# An antibody Fv against a Streptomyces alpha/beta hydrolase

An arginine stands at the end of a largely nonpolar strand in this alpha/beta hydrolase from Streptomyces. The strand offers a binder small side chains and backbone hydrogen bonds, while the arginine and nearby loops and helices add charge.

Target: MATEVVVTAGLRYGPGGKLMDVYRPTGTPGPAPVVLLWHGRGPDERDVLAPVARAAAELGVLVLVPDWRPDAPDGGRTHLMESAAFVRQRVAGLGGDPGRVVLAGWSRGGKAAVGSR

Starting Fv: VH: EVQLVESGPALVKPTQTLTLTCSFSGFSLPTSGLDISWIRQPPGKALEWLALIQHGIDDDYITYSSSLKTRLTISKDTSKSQVVLTMTNMDPVDTATYYCARLSEDSETLVLMFDLWGRGTLVTVSS VL: QPVLTQPPSASGTPGQRVTISCSGSSSNIGSSYVSWYQQVPGTAPKLLIYGNSNRPSGVPDRFSGSKSATSASLAISGLQSEDEADYYCAAVDYSAPRNRVFGGGTKLTVL

Here is the predicted structure of the unmutated complex.
Amino acid sequence: MATEVVVTAGLRYGPGGKLMDVYRPTGTPGPAPVVLLWHGRGPDERDVLAPVARAAAELGVLVLVPDWRPDAPDGGRTHLMESAAFVRQRVAGLGGDPGRVVLAGWSRGGKAAVGSR
Amino acid sequence: EVQLVESGPALVKPTQTLTLTCSFSGFSLPTSGLDISWIRQPPGKALEWLALIQHGIDDDYITYSSSLKTRLTISKDTSKSQVVLTMTNMDPVDTATYYCARLSEDSETLVLMFDLWGRGTLVTVSS
Amino acid sequence: QPVLTQPPSASGTPGQRVTISCSGSSSNIGSSYVSWYQQVPGTAPKLLIYGNSNRPSGVPDRFSGSKSATSASLAISGLQSEDEADYYCAAVDYSAPRNRVFGGGTKLTVL
């Protein structure tokens, strides 16, 4: 039962140099289920989702919130793909269960999450 | 082997602007790839964090101490392998040794820490 | 005023175990990883502990760190004369967005 959340702010997640924040539940046994949470329309808005990410982590979910740029020439596709690759490659080291990963998103981020399934 | 060296004036008068430079040498990676923080220490007192600049391809990410934010500017000149800190309206209470330090992540745990520090430079603010 | 509270001094004799405390809040130690820095007089700080309890390469295993709730502790076993230094805990404080904070420091004297 997670009552505390430990945050790692400012991890780099790919060659594009974008940062992400990781919200890690503490006090629960075993690897946590994982949510990669993509923000909506604004550029690099990972802070906007901080309250949602903390709340989910308090329920025992490892949440990763990357910055990404919907205004990039490719609409931010490369950033989103790099953030997903980071989760697949690194999430076990962060206490996440690589077999229980959900991609979620807001507006344009939600569209990308559905497409990547 | 990466080394960090701080440089700047040893003496500044009250109200003047302090400009400090952190230079990196022995560096085998692109200099644009380093994340650099400034931390100061008044004589005989505790460490105080000032600012952080983290590398991005298009834009750097910058964070300032909330209490000093209006007085601080941090920037990077990758062509010179330097990070520059500017602090306005200096006061005798700002007398301190100023350090630059590298922010790094552990490859296994991804925890962030200041793993490399410069030797520091003493700045005295006096009439 | 430092955000994290440490005792201003500590002492021990060679071979003894000494602990140094670091008290914070839910917005800093409770929400972040703690690191510890050693500063020998006249020198720059050196990373001693990161991620609450991990030692970087070259730091002896007689140094150990722990965290419980909103407090952290550095333990030094088998105290040696070269351990005489100032010790600082550090964390990130999320009540002031992403402020990095240090403790007030503890001067360790080896008697």

Binding has not been measured, so every structure and effect described here comes from a predictive model. Numbering runs sequentially along each chain. Antibody residues are marked heavy or light, and the others belong to the target. Each step makes one swap in the reference, the best design so far.

## Salt bridges around the strand

The first step is light R98S, in CDR-L3. The arginine rests on A9 and forms salt bridges with D21 and D47, although it lies near the like-charged R46. By the model's reckoning, the variant is a weaker binder than the reference. Serine makes no lasting contact, while light Y33 settles against R24. The lost bridges probably outweigh any relief from repulsion.

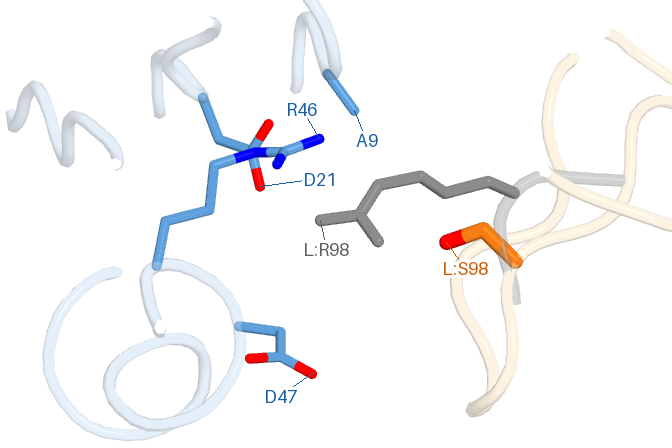
Light R98S near A9, D21, R46 and D47, with the old side chain gray, the new one orange and target residues blue. In every panel, a dashed line is a polar contact in that particular model; the text goes by what most predictions agree on, which may be fewer bonds.

Heavy D35S, in CDR-H1, replaces the aspartate paired with R12, the arginine at the strand's end. With this swap, the Fv is expected to bind far less avidly. The model finds no convincing placement for it, which suggests that the salt bridge helps anchor the complex.

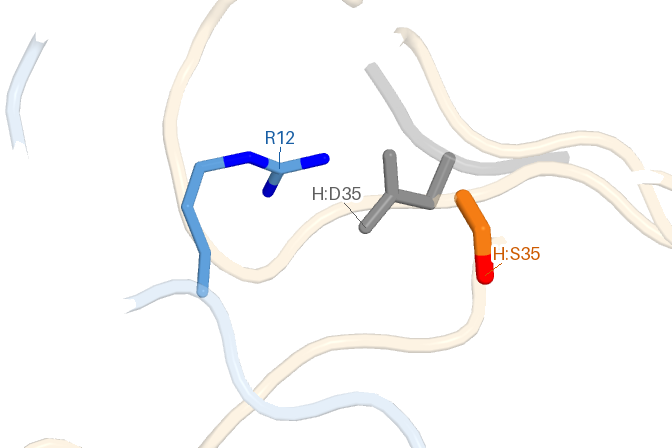
Heavy D35S laid onto the reference pose, beside R12.

Heavy D35Q offers R12 a longer, neutral amide in place of the same aspartate. Carrying it, the modelled complex appears far less stable than the reference, and the pose is again uncertain. Serine and glutamine can both form hydrogen bonds, so the missing ingredient is probably negative charge.

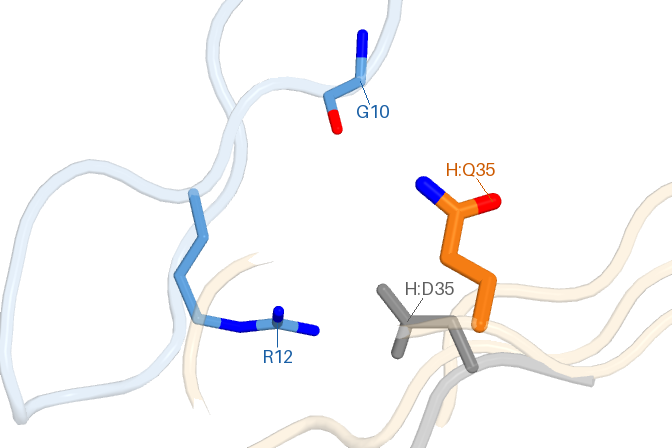
Heavy D35Q laid onto the reference pose, beside G10 and R12.

## The nonpolar strand and its flanks

Light Y94K, in CDR-L3, exchanges a tyrosine that covers V7 and A9 and hydrogen-bonds to the V7 backbone. According to the prediction, the variant binds far worse than the reference. No reliable pose emerges. A flexible, charged lysine is presumably a poor substitute for a ring lying across small nonpolar residues.

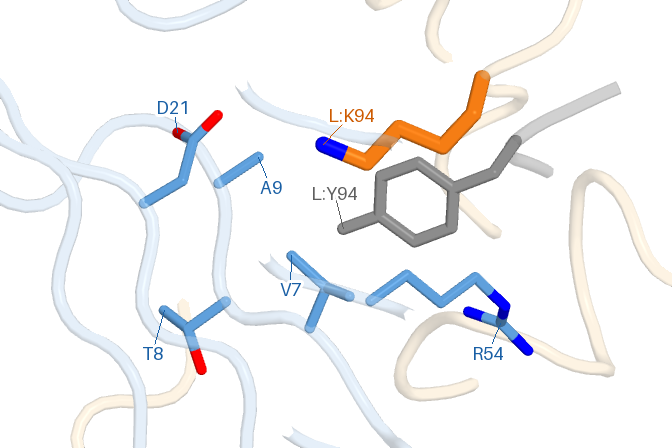
Light Y94K with V7, T8, A9, D21 and R54.

Light Y33L, in CDR-L1, changes a tyrosine that leans on V6 and hydrogen-bonds to R24. The model rates the variant about as good a binder as the reference, and the swap is not kept. Leucine holds the V6 contact without the hydrogen bond, and heavy L112 leaves T8. Covering V6 may be all this position needs to do.

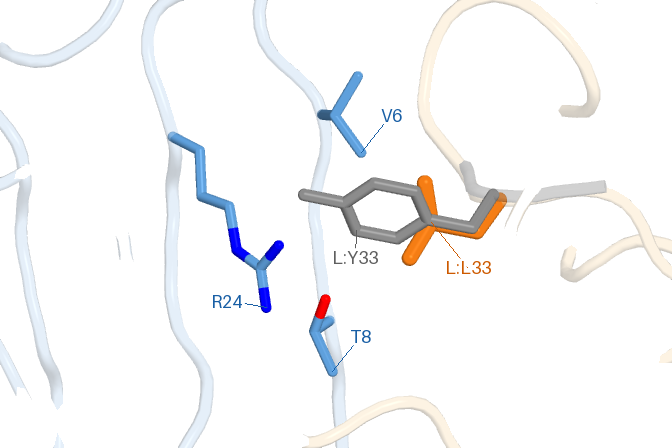
Light Y33L with V6, T8 and R24.

Heavy T109K, in CDR-H3, replaces a threonine that only grazes G93 and L94. With lysine, the modelled Fv may well bind much as before, so threonine stays. The lysine merely brushes R24, the heavy L110 backbone gains a hydrogen bond to T8, and heavy L112 moves from T8 to G10. These small adjustments seem to bring no net benefit.

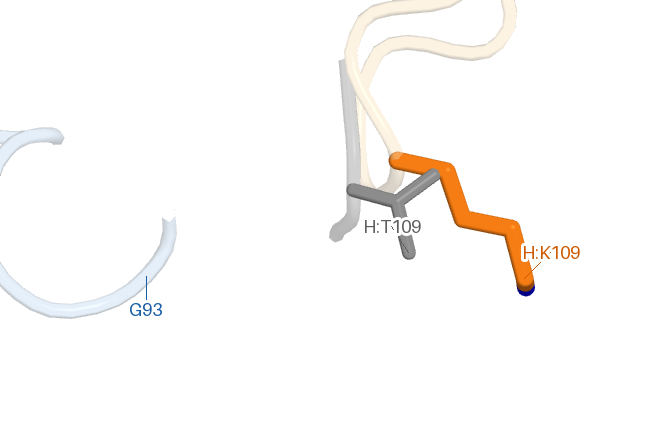
Heavy T109K near G93.

Light S32T adds a methyl group to a CDR-L1 serine in marginal contact with V6 and V7. The computed complex appears far less stable than the reference. Threonine touches those valines just as faintly, while heavy Y61 meets K18 and heavy L112 loses L11. These contacts do not explain so large a drop.

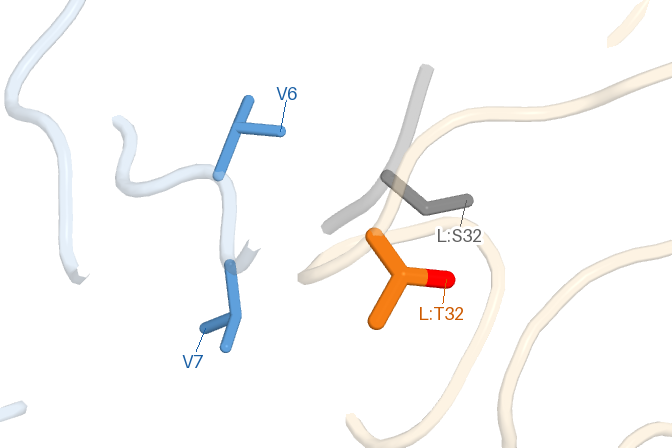
Light S32T beside V6 and V7.

Light S32N puts an amide at the same spot beside V6 and V7. This variant is predicted to bind far worse than the reference, and its placement is unresolved. Both replacements are larger than serine, so limited room or a disturbed loop shape could be responsible.

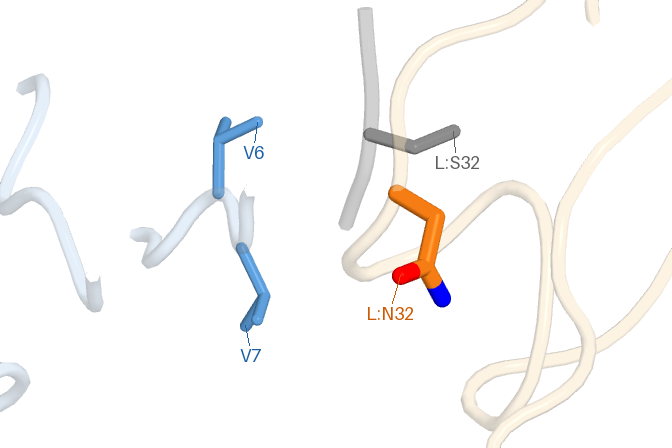
Light S32N beside V6 and V7.

## The heavy-chain loops around L11

Heavy Q54H, in CDR-H2, alters a glutamine that hydrogen-bonds to the G10 backbone and lies against L19. By the model's reckoning, the variant is a much weaker binder than the reference, which is still the starting design. It has no dependable pose. A rigid imidazole may be unable to reach the backbone as the flexible amide does.

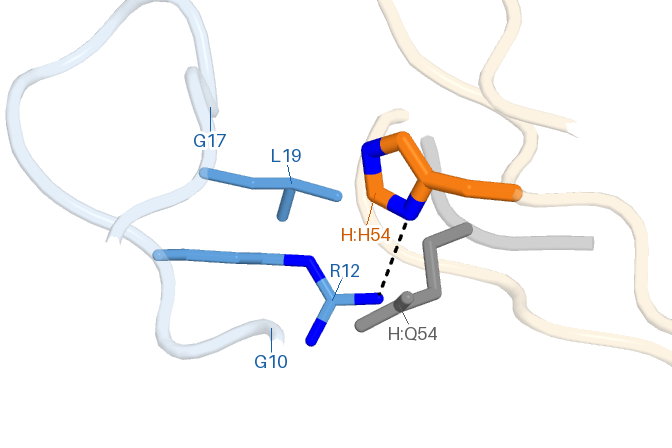
Heavy Q54H with G10, R12, G17 and L19.

Heavy E105Q, in CDR-H3, neutralizes a glutamate that rests on L11. With this swap, the Fv is expected to bind more avidly, and the variant becomes the reference. Glutamine keeps L11, lies against R12 and hydrogen-bonds to the R12 backbone. Elsewhere, heavy D58 pairs with K18, the heavy E108 backbone bonds to R90, and heavy L112 parts from L11. The likely advantage is that an amide can donate a hydrogen bond to a backbone carbonyl, which a carboxylate cannot.

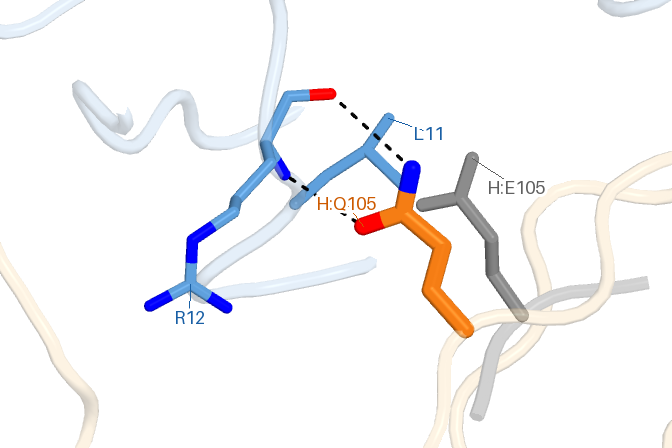
Heavy E105Q beside L11 and R12.

Heavy S107E, further along that loop, replaces a serine whose backbone hydrogen-bonds to R90, on a target helix. Carrying this swap, the predicted complex appears more stable, and it becomes the reference with heavy E105Q retained. Glutamate preserves the backbone bond and adds a salt bridge to R90, although heavy E108 loses its bond there. Pairing the arginine's charge probably more than repays that loss.

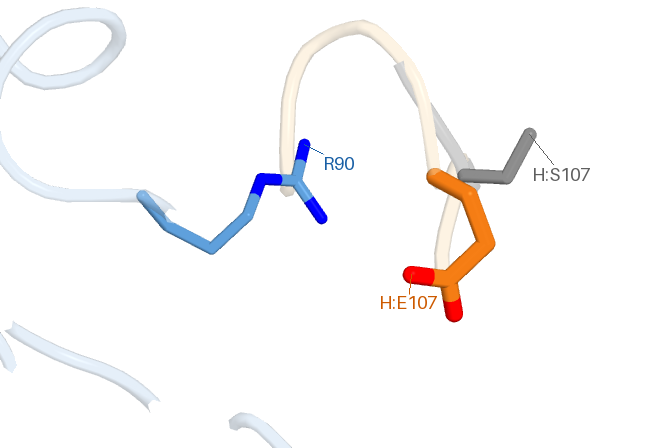
Heavy S107E beside R90.

## The rim of the site

Heavy I57E, in CDR-H2, puts an acid where isoleucine sits against G16. According to the prediction, the variant binds about as well as the reference, which stays unchanged. Glutamate still meets G16 and adds a hydrogen bond to H79, while heavy D58 gains a salt bridge with R69. The cost of taking charged groups out of water may offset these gains.

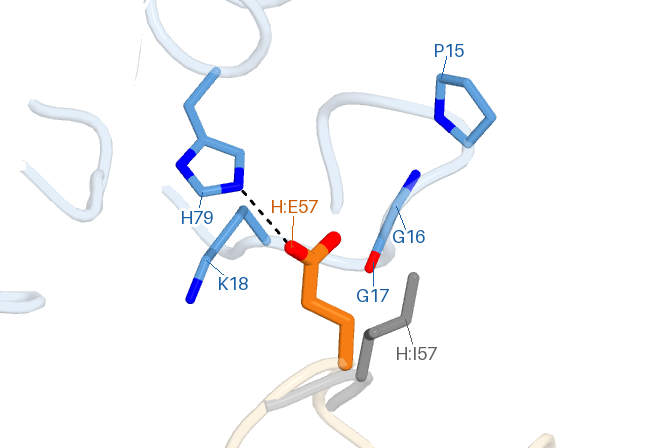
Heavy I57E with P15, G16, G17, K18 and H79.

Light Y33W enlarges the ring that covers V6 and bonds to R24. The model judges the variant roughly the equal of the reference, so tyrosine stays. Tryptophan keeps V6 and hydrogen-bonds to T8 instead. As with leucine, the shared nonpolar contact seems to matter more than any particular polar partner.

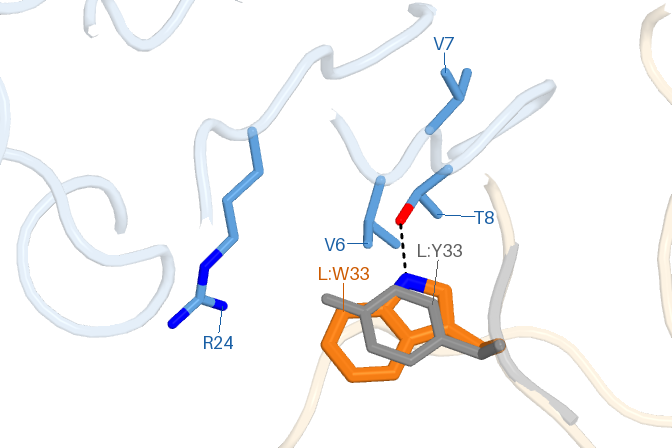
Light Y33W with V6, V7, T8 and R24.

Heavy S32N, in CDR-H1, changes a serine with no persistent hold on the target. With asparagine, the Fv is expected to bind much as before, and the swap is set aside. The new residue finds no steady partner either, which probably explains the indifference.

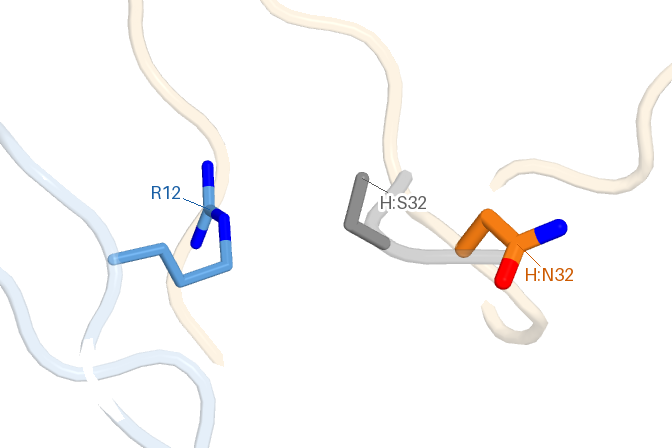
Heavy S32N shown with R12.

Light S31D, in CDR-L1, replaces a serine that hydrogen-bonds to R54 and pairs backbone to backbone with V7. The modelled complex appears less stable than the reference, so serine stays. Aspartate keeps the backbone bond and forms a salt bridge with R54, but heavy D58 loses its bridge to K18. That loss, or the cost of desolvating aspartate, may outweigh the new pairing.

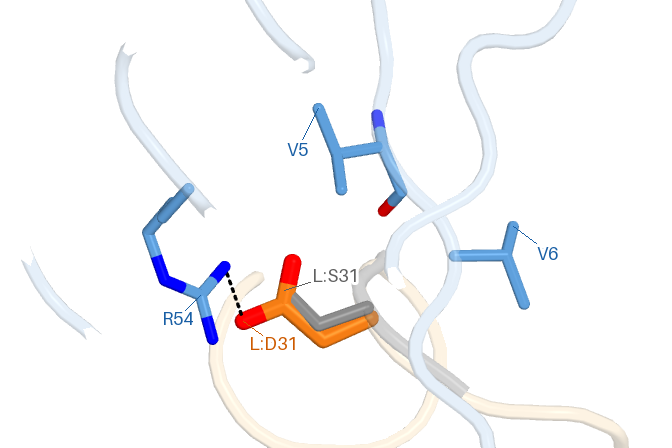
Light S31D with V5, V6 and R54.

## The interface as a whole

The best design carries heavy E105Q and heavy S107E, and is predicted to bind far better than the starting Fv, with a confidently modelled interface.

Final Fv: VH: EVQLVESGPALVKPTQTLTLTCSFSGFSLPTSGLDISWIRQPPGKALEWLALIQHGIDDDYITYSSSLKTRLTISKDTSKSQVVLTMTNMDPVDTATYYCARLSQDEETLVLMFDLWGRGTLVTVSS VL: QPVLTQPPSASGTPGQRVTISCSGSSSNIGSSYVSWYQQVPGTAPKLLIYGNSNRPSGVPDRFSGSKSATSASLAISGLQSEDEADYYCAAVDYSAPRNRVFGGGTKLTVL

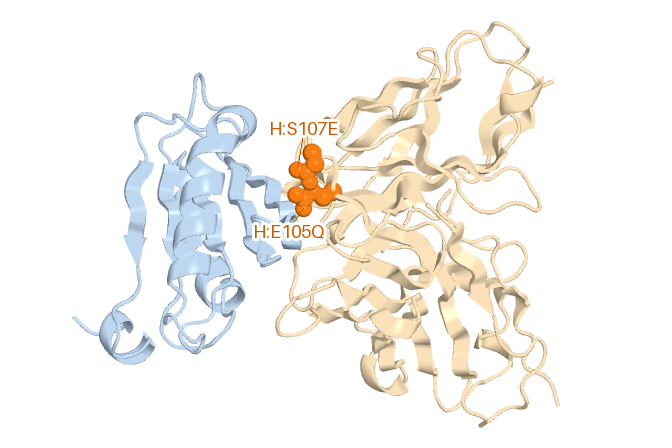
The final complex, with the target pale blue, the binder pale orange and the heavy E105Q and S107E side chains as orange spheres.

The predictions favor a binder that follows the strand's backbone with neutral polar residues: light S31 at V7, light Y94 at V7 and A9, heavy Q54 at G10 and heavy Q105 at R12. Nonpolar cover comes from the light Y94 ring, from heavy L110 over L11 and L94, and from light position 33, where tyrosine, leucine and tryptophan serve about equally against V6.

Around the strand, they favor well-placed opposite charges: heavy D35 for R12, heavy E107 for R90, and light R98 for D21 and D47. They argue against neutralizing heavy D35 or light R98, enlarging light S32, or using lysine at light 94 or histidine at heavy 54. Added charge is not always rewarded: it makes little computed difference at heavy 57 and 109, and at light 31 serine is preferred even though aspartate can pair with R54.